# Substitutions in a nanobody designed against a xylose isomerase-like TIM barrel protein

The starting design is a nanobody (VHH) modelled against a xylose isomerase-like TIM barrel domain-containing protein from a Verrucomicrobiota bacterium. The target sequence may represent a single domain. All structures and changes in binding described here come from computation, not experiment.

Target: MLDEIAAPHVGYWHDMGHIQIKENLGFLDHAEWLRTIAHRTIGCHMQDVNWPGQDHQPPFLGDMKLEPLTRLLPENCQIVWELSPRLSSEEVIQSRGIWKERFGE

Starting design: QVQLVEYGGGSVQAGGYLRLSCVASGSSISNYILGWYRQAPGKERELVASIDSEGIALYADSVKGRFTISRDNAKNTVYLQMNSLKPEDTAVYYCAALNERDLTYAYWGQGTQVTVSS

The predicted pose of the binder on its target:
Amino acid sequence: MLDEIAAPHVGYWHDMGHIQIKENLGFLDHAEWLRTIAHRTIGCHMQDVNWPGQDHQPPFLGDMKLEPLTRLLPENCQIVWELSPRLSSEEVIQSRGIWKERFGE
Amino acid sequence: QVQLVEYGGGSVQAGGYLRLSCVASGSSISNYILGWYRQAPGKERELVASIDSEGIALYADSVKGRFTISRDNAKNTVYLQMNSLKPEDTAVYYCAALNERDLTYAYWGQGTQVTVSS
């Protein structure tokens, strides 16, 4: 950090899974992180996590309290889903359905 | 593989200050999120502060404004400056590190005692 040039003015892409794993291992509070970095956040790699570290799970089908965390993202944040290629079509359809119910998309 | 050793613990009067250091060996900490934890007798271990590889710091509410976490990657060291110490800060303080590129293993130090007397 002190011996590196920070990448100035690059927007932050929030990795929902990686930050949740850091929280599960005890290194941060996910909600506090989102609030702290919100002014830099332009996008989100969306996923769910099965505790403690199995990431790339379909949103709402893992162990995360995903809805309140997602509502902390900035209003115009671009959301890109990061799903395991091993998911079944049924899992993806179920996940998309819950998403539409909660967020209207 | 990373080994962590804490330094700087000791006894101090309330209102005093201490600076803890945690020196890492075995690998550079430049890609690690680092944390300070504490555990008082009869209590659960709690996160006090963390600092990620880009230098973004988070603090427990109980220490905000009094404690400052910082890192010096060239010295492979993370610090905790503890000001305005209270008896409630009495605990064993632990340093921990997690590789942000791997997220599989957290490394822990053995701890250093901080005692704050009134």
């Amino acid at each position: 950090m002190l011996d590196e040039i920070a990448a100035p003015h690059v927007g932050y892409w929030h990795d929902m899974g990686h930050i949740q794993i850091k929280e599960n291992l005890g290194f941060l509070d996910h909600a506090e992180w989102l609030r702290t970095i919100a002014h830099r956040t332009i996008g989100c790699h969306m996923q769910d996590v099965n505790w403690p570290g199995q990431d790339h799970q379909p949103p709402f089908l893992g162990d995360m309290k995903l809805e309140p965390l997602t509502r902390l993202l900035p209003e115009n944040c671009q959301i890109v889903w990061e799903l395991s290629p091993r998911l079944s079509s049924e899992e993806v359809i179920q996940s998309r359905g819950i998403w539409k119910e909660r967020f209207g998309e | 593989q990373v080994q962590l050793v804490e330094y700087g613990g000791g006894s101090v009067q309330a209102g005093g200050y201490l600076r803890l250091s945690c020196v890492a060996s075995g690998s550079s900490i430049s890609n690690y999120i680092l944390g300070w934890y504490r555990q008082a007798p009869g209590k659960e271990r709690e996160l006090v502060a963390s600092i990620d590889s880009e230098g973004i710091a988070l603090y427990a509410d109980s220490v905000k404004g009094r404690f400052t976490i910082s890192r010096d990657n060239a010295k492979n060291t993370v610090y905790l400056q503890m000001n305005s110490l209270k008896p409630e800060d009495t605990a064993v303080y632990y340093c921990a590190a997690l590789n942000e590129r791997d997220l599989t293993y957290a490394y822990w130090g053995q701890g250093t005692q901080v005692t704050v007397s009134s």

Residues are numbered sequentially along each chain, not by an antibody scheme. The nanobody sits over a target loop and its flanking helices. In that loop, target F27 is surrounded by binder I33, L47, A96, L98 and A106, while binder Y37 and S50 hydrogen-bond to the backbone of target G26 and F27, respectively. CDR3 lies against the helix bearing target H18, I21 and K22, and CDR2 against the one bearing W33 and T36. Salt bridges join binder E100 to target K22 and binder K64 to target E32.

Each candidate is compared with the parent sequence, the best design up to that point.

## L103S

The binder is altered by L103S, and its predicted grip on the target is greatly loosened. In the parent sequence, this CDR3 leucine packs against target H18, I21 and K22. The candidate has no reliable pose, plausibly because a small, polar serine cannot cover that patch.

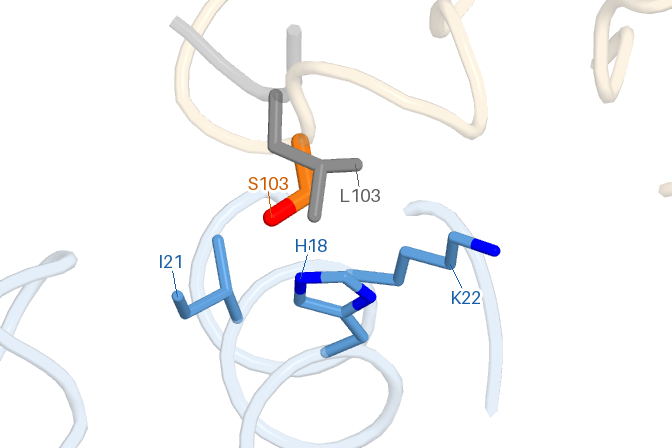
L103S beside target H18, I21 and K22, with the old side chain gray, the new one orange and target residues blue. Throughout, dashed lines are the polar contacts of just the one model drawn; the description keeps to bonds found in a majority of the models.

## S50F and I56T

Consider S50F with I56T, which together are predicted to worsen binding sharply. Both lie in CDR2, where S50 bonds to the backbone of target F27 and I56 rests on target W33. Phenylalanine cannot make that bond, and threonine offers less nonpolar surface. Either could explain why the candidate cannot be placed with confidence.

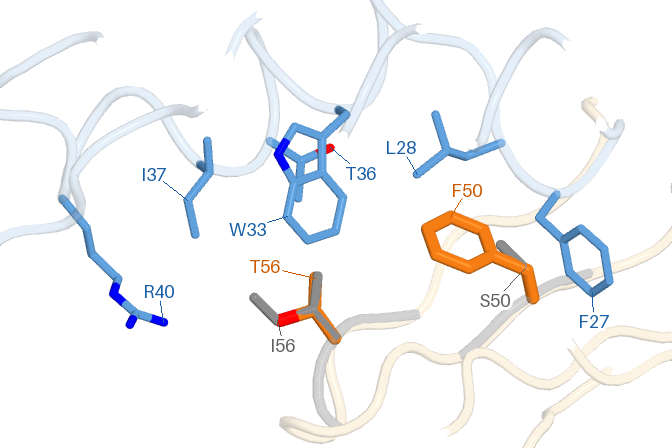
S50F and I56T, laid onto the parent pose near target F27, L28 and W33.

## I33M and L58F

Variant I33M with L58F, modelled against the target, shows essentially no change in affinity. In CDR1, M33 keeps the isoleucine's contact with target F27 and also reaches K22 and W33. In CDR2, F58 retains target W33 and trades T36 for L28, D29 and E32. Binder S50 also packs against target F27. Broader contact thus brings no evident benefit, and the pair is not kept.

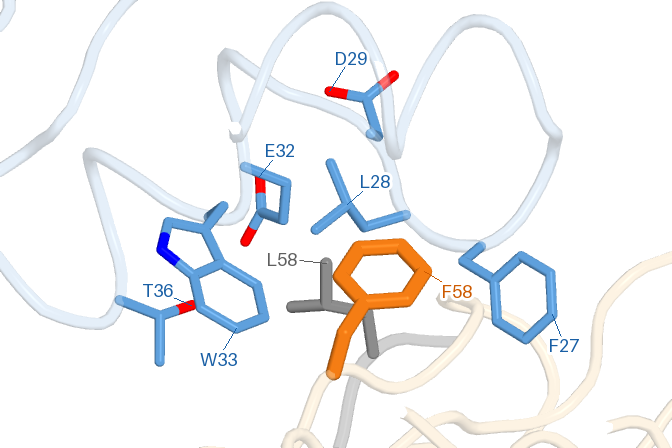
L58F among target L28, D29, E32, W33 and T36.

## G35P and S50R

The binder is altered by G35P and S50R, and its modelled hold is much weakened. No dependable pose emerges. G35, in CDR1, only grazes target F27, but proline could distort the backbone there. Arginine puts a long, charged chain where S50 bonds to the target loop. Their effects cannot be separated.

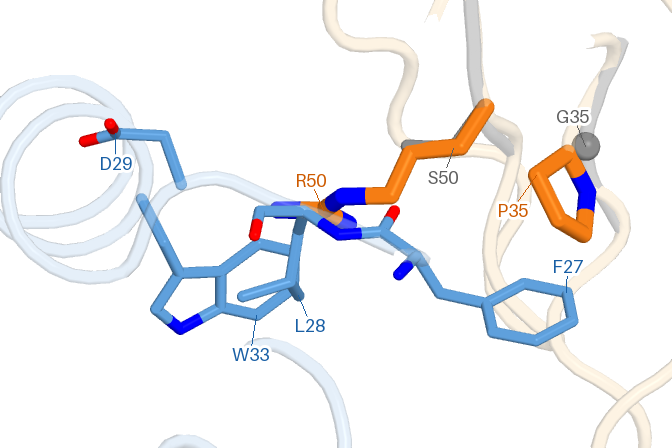
G35P and S50R, laid onto the parent pose near target F27, L28 and D29.

## I33L and S50K

Consider I33L with S50K, a pairing expected to impair binding severely. Both parent residues engage target F27, I33 by packing and S50 through the backbone. Leucine changes the shape of the first contact, while lysine may force a charge into a confined space. The resulting pose is uncertain.

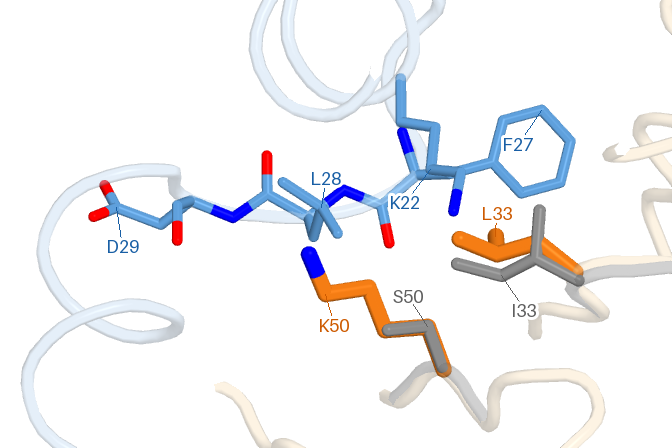
I33L and S50K, laid onto the parent pose near target K22, F27 and L28.

## I33L

Variant I33L alone shows a loss in predicted affinity. L33 still packs on target F27 and adds K22, and binder Y37 gains a hydrogen bond to the F27 backbone, so the contacts do not explain the decline. It is milder than in the previous candidate, suggesting that S50K did further harm there.

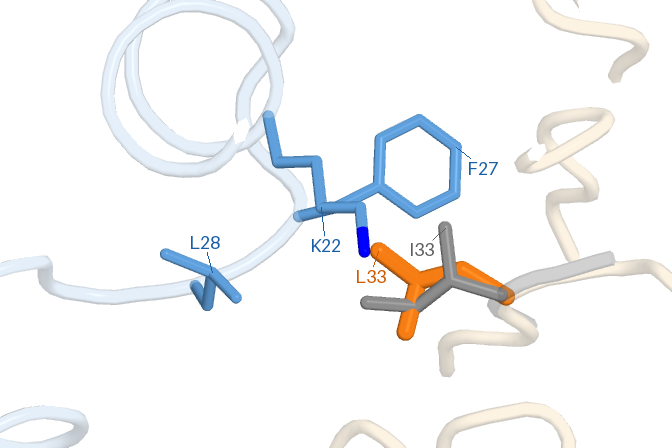
I33L beside target K22, F27 and L28.

## I33F and E54R

The binder is altered by I33F and E54R, and its computed grip becomes far looser, with no trustworthy pose. A rigid ring may fit poorly where I33 meets target F27. E54, in CDR2, lies at the edge of contact with target R40, so arginine there could introduce repulsion. Neither substitution is tested alone.

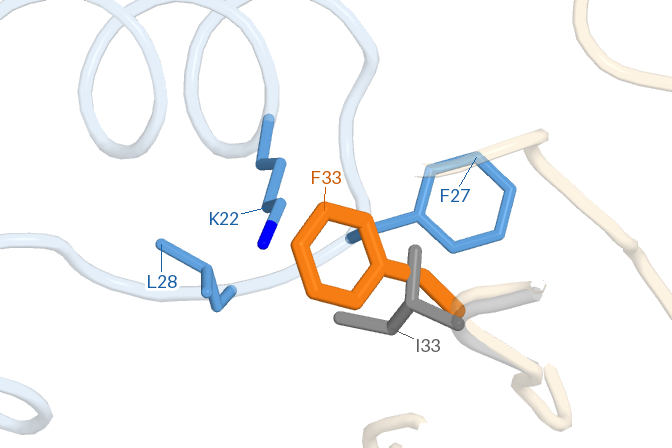
I33F, laid onto the parent pose near target K22, F27 and L28.

## L103I

Consider L103I, which is predicted to weaken binding greatly. Isoleucine matches leucine in size and nonpolar character, yet the candidate lacks a convincing pose. It branches closer to the backbone, which suggests that packing against target H18, I21 and K22 depends on shape as well as hydrophobicity.

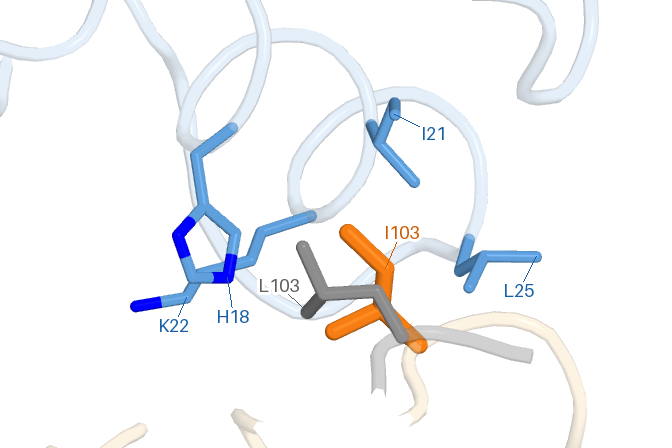
L103I beside target H18, I21, K22 and L25.

## L103Q

Variant L103Q, modelled against the target, shows a large loss in affinity and no settled placement. Glutamine is long enough to span the leucine's position, but its polar amide is probably a poor partner for target I21 and the hydrocarbon stem of K22.

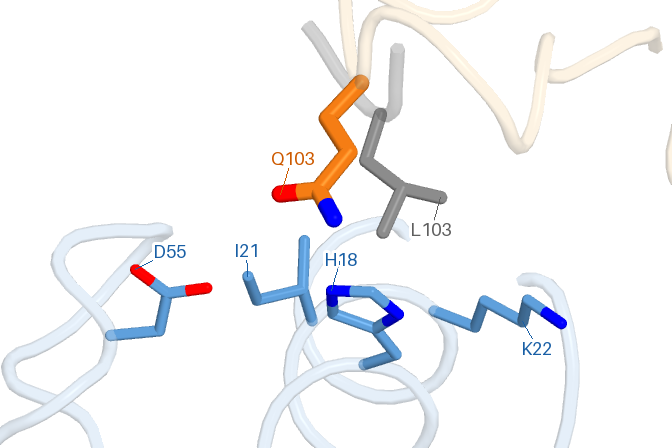
L103Q, laid onto the parent pose near target H18, I21 and K22.

## I33L and L34Q

The binder is altered by I33L and L34Q, and its predicted hold slackens markedly. The pose is unresolved. I33 packs on target F27, whereas its CDR1 neighbor L34 hardly meets it. Since I33L alone costs less, L34Q probably contributes. This position usually faces a nanobody's core, where a polar group could unsettle the fold.

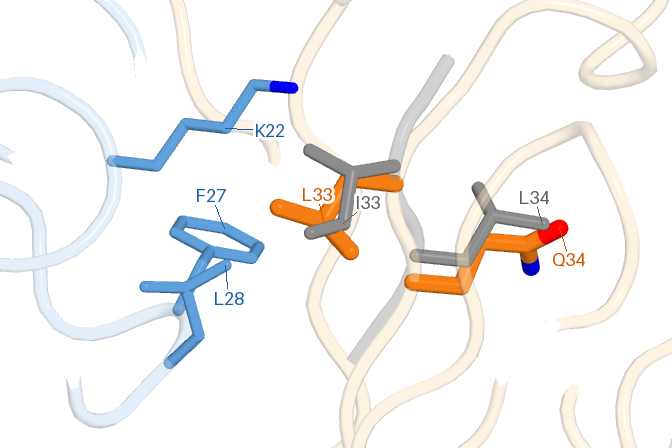
I33L and L34Q near target K22, F27 and L28.

## I33E and E100D

Consider I33E with E100D, which together are computed to make binding much worse. Glutamate replaces the nonpolar contact of I33 with a charge beside target F27. In CDR3, aspartate keeps the charge of E100 but may be too short to preserve its packing and salt bridge with target K22. No reliable pose is available to distinguish these explanations.

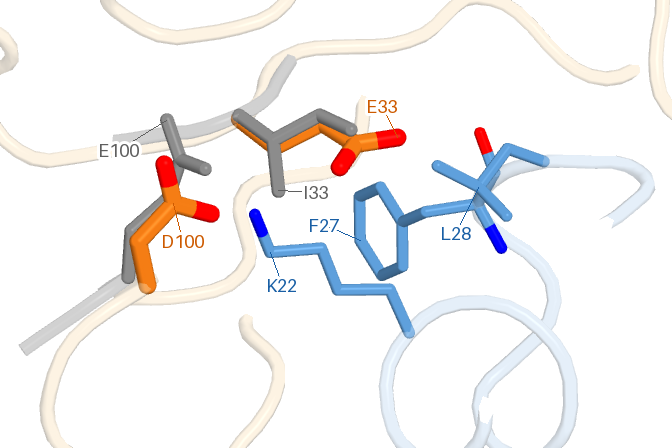
I33E and E100D, laid onto the parent pose near target K22, F27 and L28.

## I56M and L58I

Variant I56M with L58I shows a steep drop in predicted affinity and cannot be confidently positioned. In the parent sequence both residues pack on target W33, and L58 also meets T36. The replacements remain nonpolar, so altered shape at one or both positions is the likelier cause.

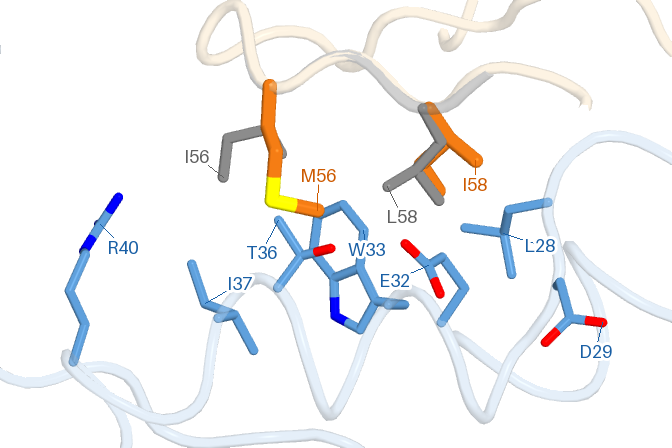
I56M and L58I, laid onto the parent pose near target E32, W33, T36 and I37.

## S50L and L103V

The binder is altered by S50L and L103V, and its expected grip is greatly reduced, leaving the pose in doubt. Leucine lacks the serine hydroxyl that can bond to the target F27 backbone. Valine has less reach toward target H18, I21 and K22, and branches early like isoleucine. Either substitution might suffice.

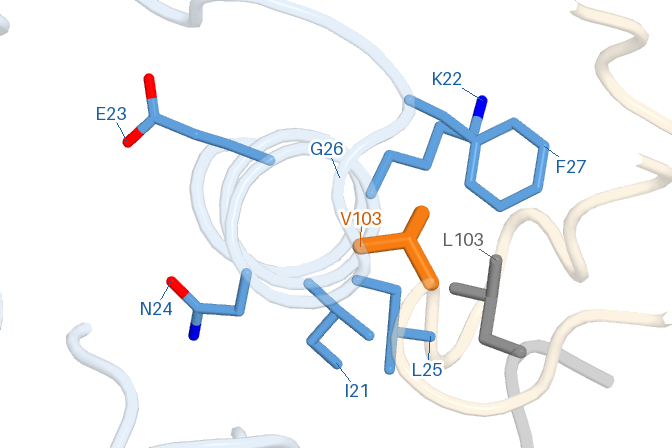
L103V, laid onto the parent pose near target I21, K22 and L25.

## S50Y

Consider S50Y, which is predicted to worsen binding drastically. Tyrosine keeps a hydroxyl but carries it far from where serine meets the target F27 backbone, and no credible pose results. Every replacement tried at position 50 is larger than serine, so crowding is a consistent explanation, though only this one is tested alone.

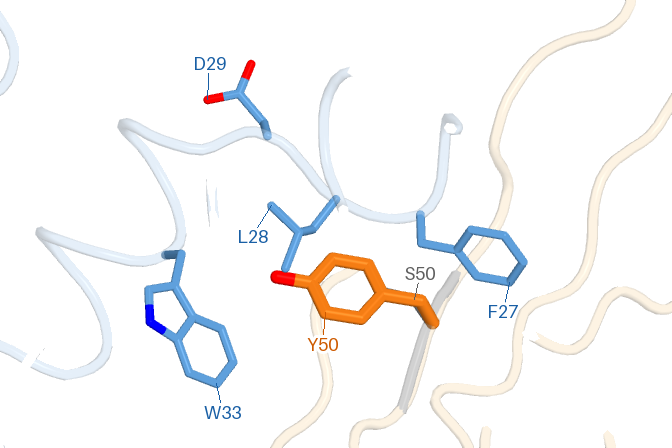
S50Y, laid onto the parent pose near target F27, L28, D29 and W33.

## L103W

Variant L103W shows a large loss in computed affinity, with no well-defined pose. The indole may be too bulky for the place leucine occupies against target H18, I21 and K22. Smaller, differently branched, polar and larger side chains all fare poorly here, pointing to a closely matched nonpolar fit.

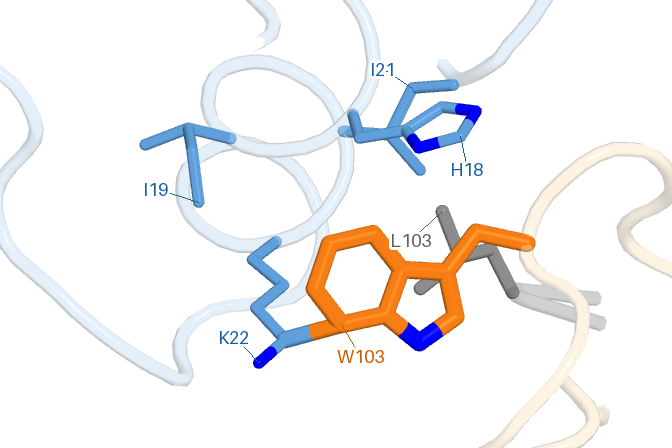
L103W beside target H18, I19, I21 and K22.

## S53A and G55A

The binder is altered by S53A and G55A, and its modelled hold is far weaker. Neither parent residue touches the target consistently and the candidate's pose is uncertain, so contacts offer no explanation. The CDR2 turn may need glycine's flexibility or serine's hydroxyl to position the neighboring D52 and I56 on target W33.

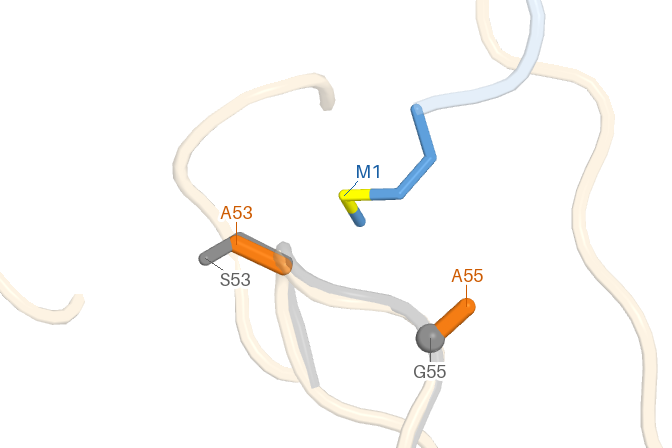
S53A and G55A, laid onto the parent pose with target M1 drawn.

## E54F and L103Q

Consider E54F with L103Q, a combination expected to reduce binding heavily. The candidate yields no dependable pose. L103Q, which removes the leucine from target H18, I21 and K22, already causes a large predicted loss alone. Little can therefore be inferred about E54F at the margin near target R40.

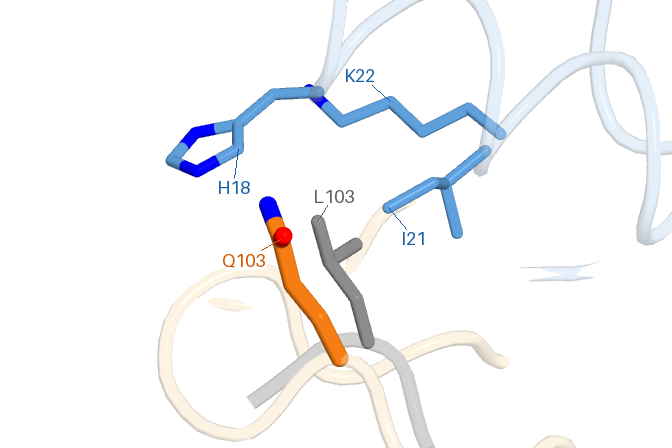
L103Q, laid onto the parent pose near target H18, I21 and K22.

## I33M and L58Y

Variant I33M with L58Y, modelled against the target, shows a gain in affinity. Where I33 packs only on target F27, M33 also meets K22, L28 and W33. Y58 keeps target W33, leaves T36 and lies along L28, D29 and E32. Elsewhere, binder S50 packs on target F27 and binder I56 reaches target Y12.

This candidate differs from the neutral I33M and L58F pair only by the tyrosine hydroxyl, so that group makes the difference when M33 is present. A polar tip may suit the acidic target D29 and E32, although no hydrogen bond to them is seen. The contribution of I33M itself is not isolated. Both substitutions enter the parent sequence.

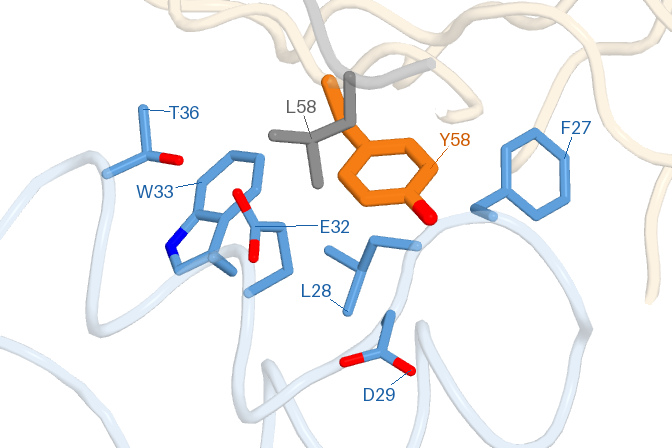
L58Y among target L28, D29, E32, W33 and T36.

## L34I

The binder, now carrying M33 and Y58, is altered by L34I, and its predicted grip is tightened. Either residue only brushes target F27, and binder S50 loses its packing on F27, so the contacts do not account for the gain. Isoleucine may support CDR1 better from within, which would fit the apparent cost of polar glutamine here. The substitution is kept.

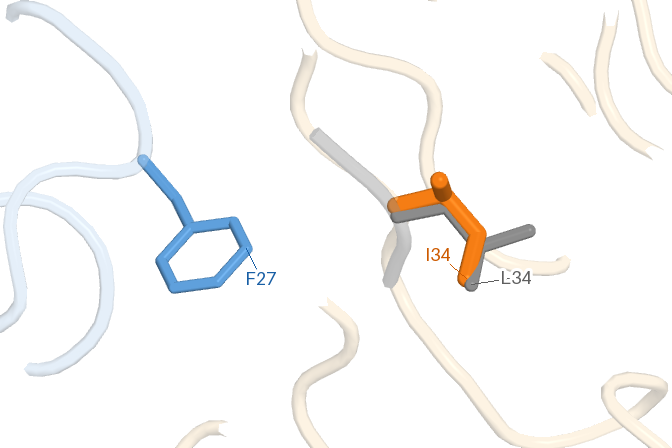
L34I near target F27.

## Final design

The best design carries I33M, L34I and L58Y. It is predicted to bind far better than the starting design, with moderate confidence in the modelled interface.

Final design: QVQLVEYGGGSVQAGGYLRLSCVASGSSISNYMIGWYRQAPGKERELVASIDSEGIAYYADSVKGRFTISRDNAKNTVYLQMNSLKPEDTAVYYCAALNERDLTYAYWGQGTQVTVSS

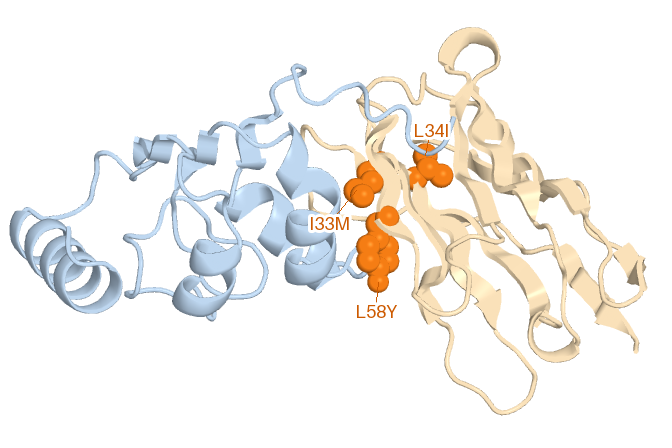
The final complex, with the target pale blue, the binder pale orange and the side chains that differ from the start as orange spheres.

## What the predictions favor

The predictions favor a nonpolar cradle for target F27, formed by binder M33, L47, A96, L98 and A106, with Y37 and a small S50 hydrogen-bonding to the target loop's backbone. Of these, only positions 33 and 50 are varied. Flexible methionine at 33, which also reaches target K22 and W33, is favored in combination with Y58, and a nonpolar isoleucine is preferred at 34.

On one flank, the target patch of H18, I21 and K22 favors leucine at binder position 103 over every alternative tried, with binder E100 pairing with K22. On the other, target W33 is covered by binder D52, I56 and Y58, and binder K64 pairs with target E32. Position 58 favors a hydroxyl-bearing ring over phenylalanine near target D29 and E32.

The predictions argue against replacing L103, enlarging S50, placing leucine at 33 and, less directly, making position 34 polar. Charge or a ring at 33, proline at 35, a shorter acid at 100, and the changes tried at 53 through 56 appear only in unfavorable pairs, so they call for caution without being individually ruled out.